# Minibinder mutations against glycine cleavage system H protein

The target was the glycine cleavage system H protein of Schizosaccharomyces.

Target sequence: MLAPRVCRSGLGSLRSALSSKAASPFFLRSSASAVARPFTAFQWRAANFYSTKRFTKQHEYVNVDGEVGTVGISEYAAHALGEVVFVELPEQGSSVDAGNGLGSVESVKSASDVYSPVSGEITEVNATLSDSPEKVGLSPESEGWLCKIKLSSPEEVKGLLTKEAYDEFCNEEDASH

Starting minibinder: SHEVKEIIYKAARLHQEVKREIKRKDNEYSEEWMREIKFLHRSLLENALEGDLEAARRYYREMEELLEEVLQ

Folding the sequences together gives this model.
Amino acid sequence: MLAPRVCRSGLGSLRSALSSKAASPFFLRSSASAVARPFTAFQWRAANFYSTKRFTKQHEYVNVDGEVGTVGISEYAAHALGEVVFVELPEQGSSVDAGNGLGSVESVKSASDVYSPVSGEITEVNATLSDSPEKVGLSPESEGWLCKIKLSSPEEVKGLLTKEAYDEFCNEEDASH
Amino acid sequence: SHEVKEIIYKAARLHQEVKREIKRKDNEYSEEWMREIKFLHRSLLENALEGDLEAARRYYREMEELLEEVLQ
């Protein structure tokens, strides 16, 4: 384990003016569209928009879709880290308890351990990060995800920060320079 | 600075290469080698980020020596 806090100076003042994900790309529900557009495609998209994303105070997120949570670091943390050059991922098939070590992310100016936001089995790791670790810094909440966990204790998600609470936490951290 | 960034990049690439070769060998030493490369890389990073490039370069040489051992 790297020395704790050796990389603290890398957490910058990332501000995300994120509104809720309720901003639907689908906004028009016309009766005529039932005849012209596939409702199946709409239903699939609507289900995706109802995914739950939650955050820890250690700047991890989990984005829950059904029984599976996709885990990574927040945009705030990625911005603070800068250029990511190495990622240590957990072993696929292993289990993890919430709050325990999951891996680490290293940049040219800092490094941070990653702790799991939830308990469960690691069902998938982002194998592209071995050759393309920069995805974590560039697109942490999309292409730069770290692993997927099949939740063993789904109730843990309710104890995590909503996006709004997480943004407020980050603002308070910046204000306390 | 440039030298710090350079050795951090080189160490990351070397770590990946050592891990690939350990995986290919898949023998009774693999777990020990994995622990050793992780320790060496983390030690390199700590020293590089604190500006001690001489120490970071020593750890880099140790990572190279580990690769040679794995390849034997």

All structures and effects on binding were computed, not measured, and reflect a prediction model's assessment of the interface.

## Contacts around target Val108 and Phe86

The starting design was the first reference. Leu49Gln replaced a binder helix 2 leucine that lay against target Lys109 and Ser110. Against the reference, it likely lost on binding. The glutamine hydrogen-bonded to the target's Val108 backbone but left Ser110 as the binder shifted, suggesting that nonpolar packing suited this loop better.

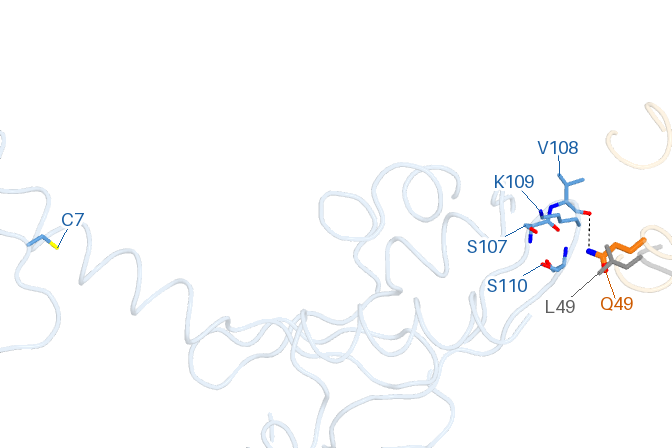
Leu49Gln beside target Val108, Lys109 and Ser110, with the old side chain gray, the new one orange and target residues blue. The close-ups each come from a single predicted structure, whose polar contacts are dashed; some don't hold up in repeat predictions, and the text doesn't count them.

Tyr9Phe removed the hydroxyl from a helix 1 tyrosine that hydrogen-bonded to target Glu83 and packed against Val85 and Val108. The model estimated that binding diminished. Phenylalanine only grazed Val85, so the polar link to Glu83 may have held the ring in place.

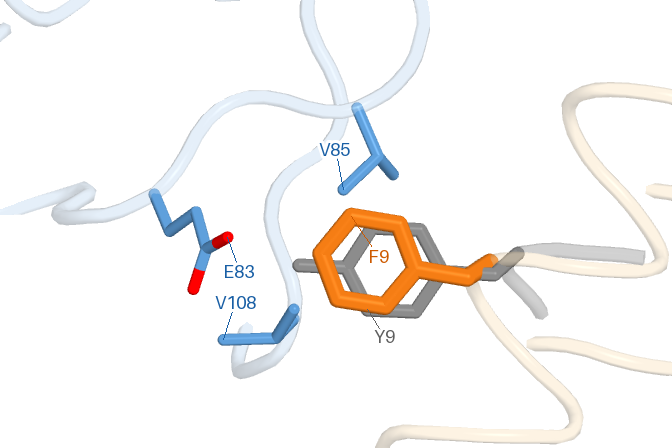
Tyr9Phe with target Glu83, Val85 and Val108.

Gln16Tyr altered a helix 1 residue resting on target Phe86 and Ser130. It was predicted to be roughly neutral for binding and was not retained. Tyrosine kept those contacts and added hydrogen bonds to the target's Val87 and Leu129 backbone, without evident benefit.

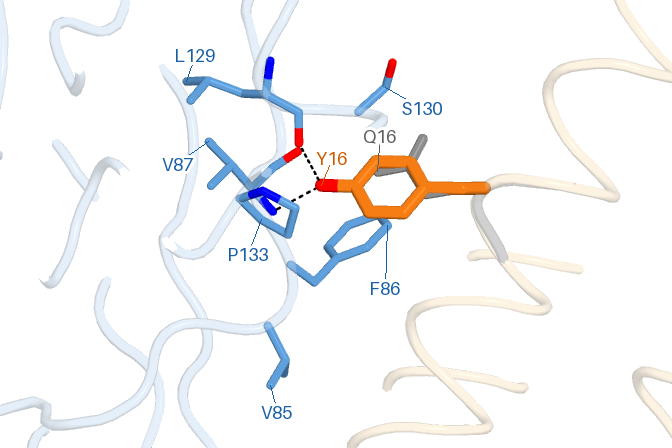
Gln16Tyr near target Phe86, Val87, Leu129 and Ser130, with the old binder laid onto the new pose.

His15Phe replaced another helix 1 neighbor of target Phe86. In this mutant, the predicted interaction was greatly weakened. The binder could not be placed reliably; histidine's smaller size or polar ring nitrogens may have mattered.

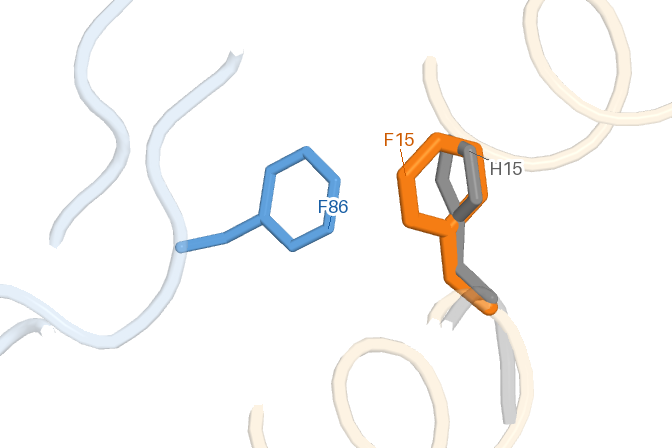
His15Phe beside target Phe86, with the mutant laid onto the earlier pose.

## Helix 2 and the target's acidic residues

Arg42Leu removed a helix 2 arginine that formed a salt bridge with target Glu88. The mutant likely bound far less well than the reference. The binder moved, and the leucine merely brushed target Leu11. Losing a positive charge near an acidic surface was a plausible cause.

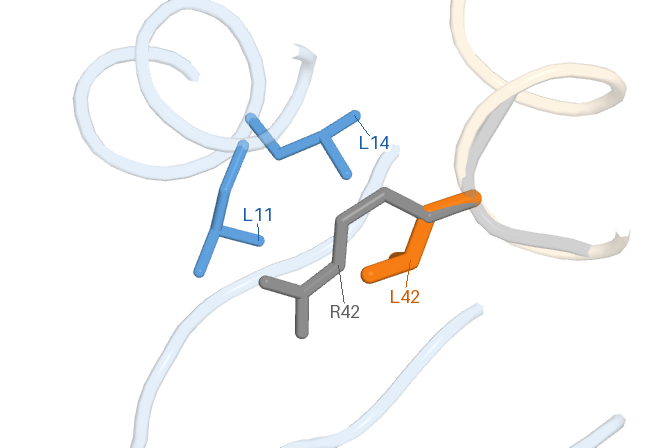
Arg42Leu near target Leu11 and Leu14, with the old binder laid onto the new pose.

Arg42Lys exchanged the same Glu88 partner for another basic residue. Estimated binding was essentially unchanged, and the reference stood. The binder shifted and the lysine had no persistent target contact, so charge seemed more important than the particular salt bridge.

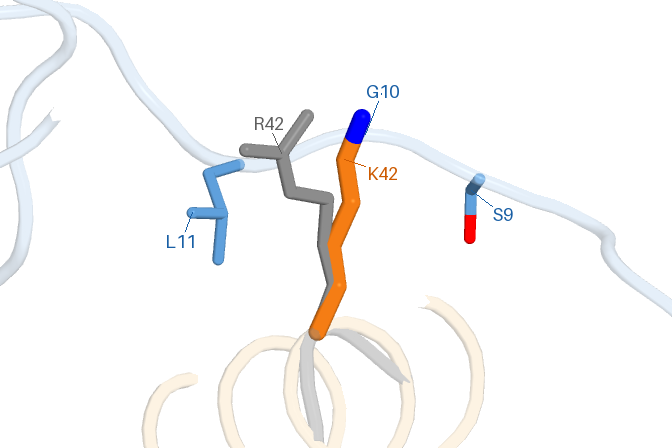
Arg42Lys near target Ser9, Gly10 and Leu11, with the old binder laid onto the new pose.

Tyr9Phe was next combined with Glu46Lys. Binder Tyr9 contacted target Glu83, Val85 and Val108, whereas Glu46, on helix 2, had no stable partner on the target. The pair was predicted to be strongly detrimental, and no reliable pose emerged. The loss exceeded that from Tyr9Phe alone, implicating the charge reversal, although the contacts offered no explanation.

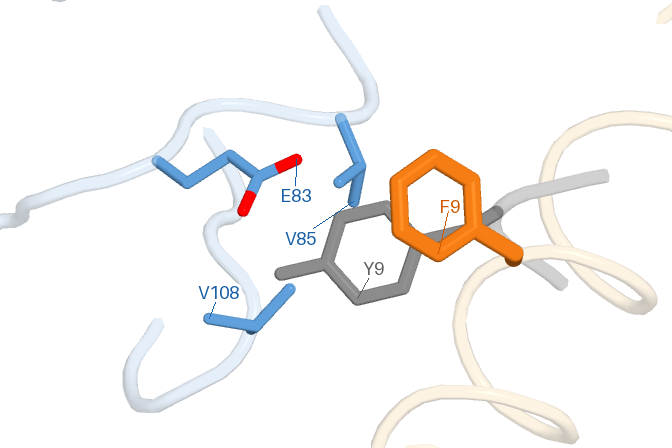
The Tyr9Phe mutation of the pair, with target Glu83, Val85 and Val108.

Leu45Asn changed a helix 2 leucine packed against target Glu106. The modelled interaction was severely weakened, leaving the binder's position uncertain. A short, polar side chain probably could not replace the leucine's nonpolar surface.

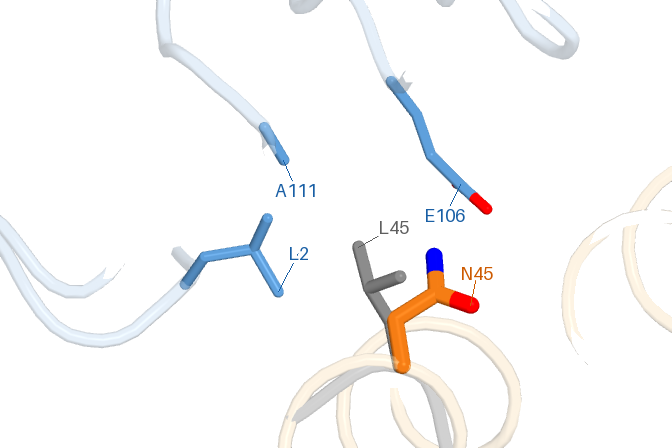
Leu45Asn near target Glu106 and Ala111, with the mutant laid onto the earlier pose.

## Packing around target Val85, Phe86 and Glu106

Ala12Gly deleted a helix 1 methyl group that sat against target Val85 and Phe86. Relative to the reference, it likely lost on binding. The binder shifted, with glycine only skimming Phe86. Reduced packing and glycine's poor helix propensity could both have contributed.

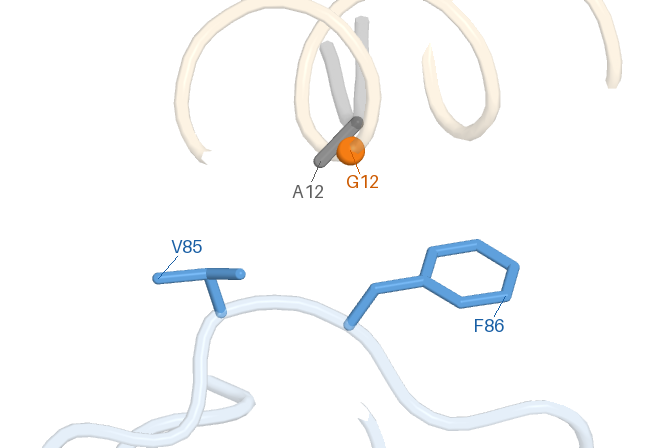
Ala12Gly with target Val85 and Phe86.

Leu45Phe enlarged the binder side chain lying on target Glu106. The model estimated that it boosted binding. In an adjusted pose, the ring kept that contact and reached target Ser110 and Ala111, probably covering the surface more fully. This mutant became the reference.

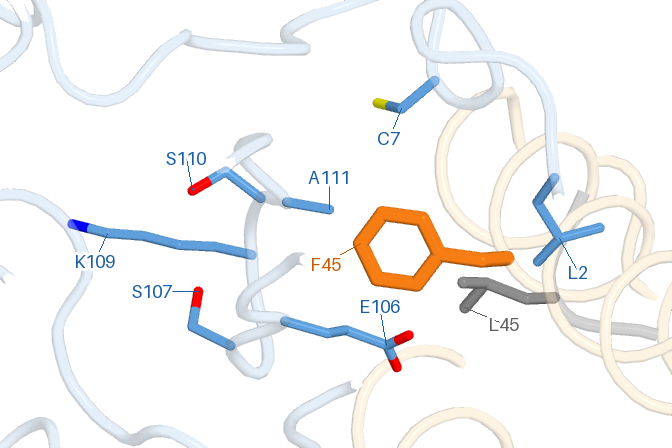
Leu45Phe with target Glu106, Ser110 and Ala111.

Tyr9Met and Arg13Phe were introduced together on helix 1. Binder Tyr9 now packed against target Val85, while Arg13 lightly touched Ser130, Asp131 and Pro133. The combination was predicted to be detrimental. The pose changed, methionine met target Val108, and phenylalanine found no lasting contact. Neither could pair with the nearby target carboxylates, but their effects were not separable.

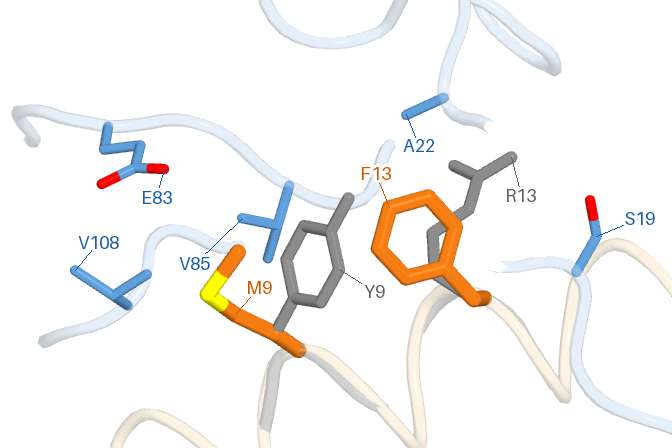
Tyr9Met and Arg13Phe with target Glu83, Val85 and Val108, the old binder laid onto the new pose.

Gln16Tyr was tested again, now alongside Phe45, with the glutamine still against target Phe86 and Ser130. The predicted interaction was strengthened, and the mutation was carried forward. The binder shifted, and tyrosine kept both contacts while hydrogen-bonding to the target's Val87 and Leu129 backbone. The same contacts had brought no gain earlier, so the benefit apparently depended on the Phe45 background.

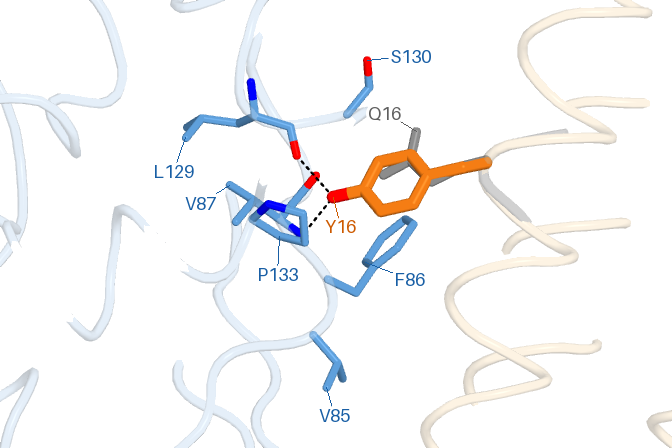
Gln16Tyr with target Phe86, Val87, Leu129 and Ser130.

Ala12Leu added bulk where the binder's alanine met target Val85 and Phe86. The mutant likely fell far behind the reference in binding. No dependable pose was obtained. Together with the glycine result, this suggested a close fit with room for about a methyl group.

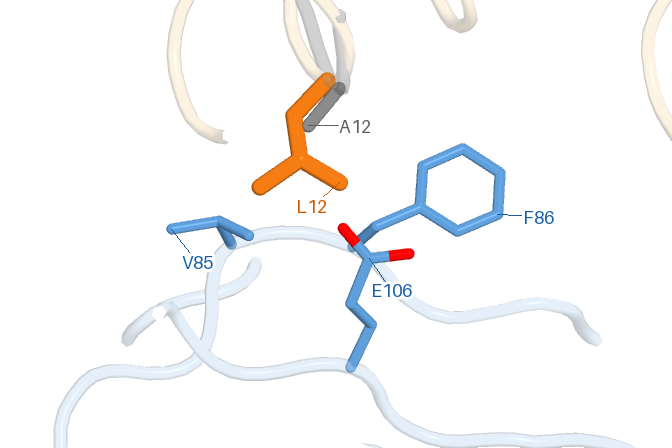
Ala12Leu near target Val85, Phe86 and Glu106, with the mutant laid onto the earlier pose.

His15Asp made the binder residue beside target Phe86 acidic. Estimated binding dropped sharply. Aspartate still touched Phe86 in a shifted pose, and binder Lys38 and Arg42 gained contacts with target Glu88. A carboxylate probably suited the aromatic surface poorly; with phenylalanine also disfavored, the site seemed to prefer histidine's combination of shape and polarity.

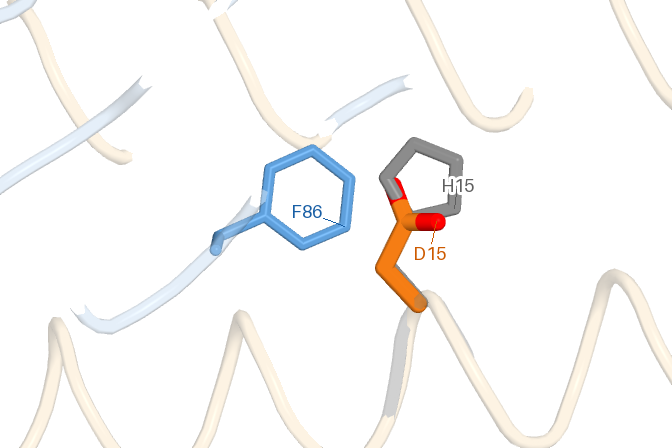
His15Asp beside target Phe86, with the old binder laid onto the new pose.

Tyr16Gln and Phe45Arg replaced binder rings that contacted target Phe86, Val87, Leu129 and Ser130, and target Glu106, Ser110 and Ala111, respectively. The pair was predicted to be highly detrimental. Glutamine retained only the Phe86 and Val87 contacts. Arginine formed a salt bridge with Glu106 and hydrogen bonds to the target's Ser107 and Ser110 backbone, but binder His41 lost its hydrogen bond to Glu106. The decline exceeded the earlier gain from Tyr16, suggesting that these polar contacts were a poor substitute for Phe45 packing.

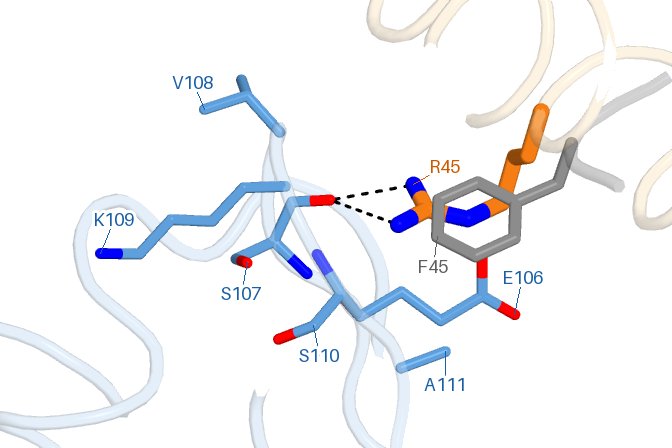
The Phe45Arg mutation of the pair, with target Glu106, Ser107, Ser110 and Ala111.

## The edges of the helix 1 contact surface

Tyr9Arg was paired with Phe39Tyr. By this stage binder Tyr9 only grazed target Val85, and Phe39, on helix 2, made no consistent target contact. The modelled interaction was strengthened, and the double mutant became the reference. Arginine packed against target Glu83 and Val108 and formed a salt bridge with Glu83, while binder Tyr16 reached target Pro133 in the altered pose. Tyr39 remained unengaged, making charge pairing a plausible explanation, although neither mutation was tested alone.

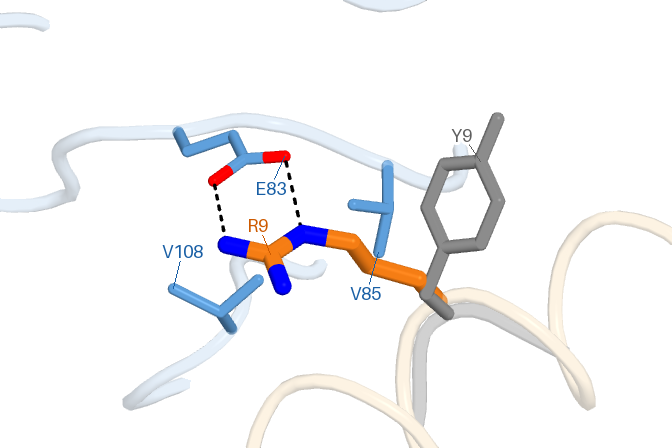
The Tyr9Arg mutation of the pair, with target Glu83, Val85 and Val108.

Tyr16Val shortened a binder residue that packed against target Phe86, Ser130 and Pro133 and hydrogen-bonded to the Val87 and Leu129 backbone. It likely tied with the reference on binding, and tyrosine was kept. Valine preserved only the Phe86 and Ser130 contacts, but the binder shifted and its Arg20 formed a salt bridge with target Asp131, possibly compensating.

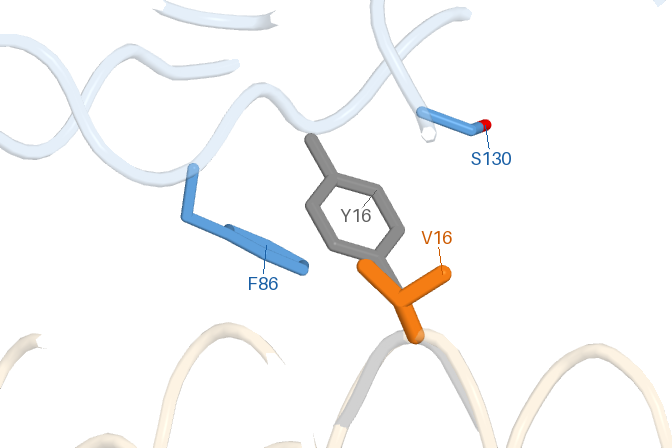
Tyr16Val with target Phe86 and Ser130, the old binder laid onto the new pose.

## The complete interface

The best design carried Tyr9Arg, Gln16Tyr, Phe39Tyr and Leu45Phe. It was predicted to bind far better than the starting design, with a confidently modelled interface.

Final minibinder: SHEVKEIIRKAARLHYEVKREIKRKDNEYSEEWMREIKYLHRSLFENALEGDLEAARRYYREMEELLEEVLQ

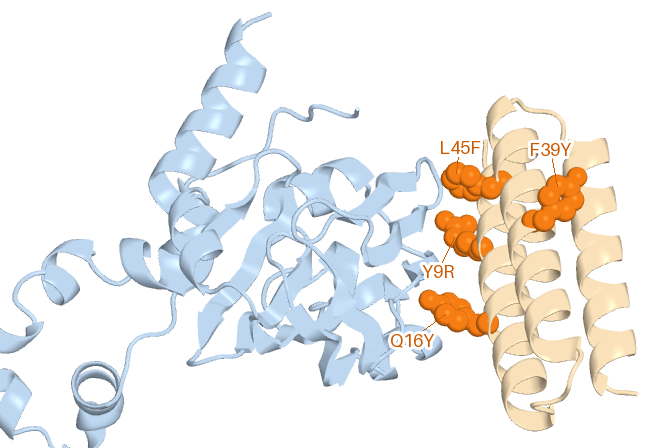
The final complex, with the target pale blue, the binder pale orange and side chains differing from the start as orange spheres.

The predictions favored close packing around target Val85 and Phe86, with alanine at binder position 12 and histidine at 15. Tyrosine suited position 16, although valine did comparably in the final background. On helix 2, they favored phenylalanine at 45, spanning target Glu106, Ser110 and Ala111, and leucine at 49 against Lys109.

Around this core, the preferred design offered partners for the target's carboxylates: Arg9 for Glu83, Lys38 for Glu88 and His41 for Glu106. Binder Lys5 and Ile8 covered target Val108. Of these, only position 9 was varied. Position 42 accepted arginine or lysine, even without a persistent salt bridge.

The predictions argued against shrinking or enlarging Ala12, replacing His15, placing nonpolar residues at 9 or 42, and trading nonpolar packing at 45 or 49 for polar contacts. Additional hydrogen bonds alone did not reliably improve predicted binding.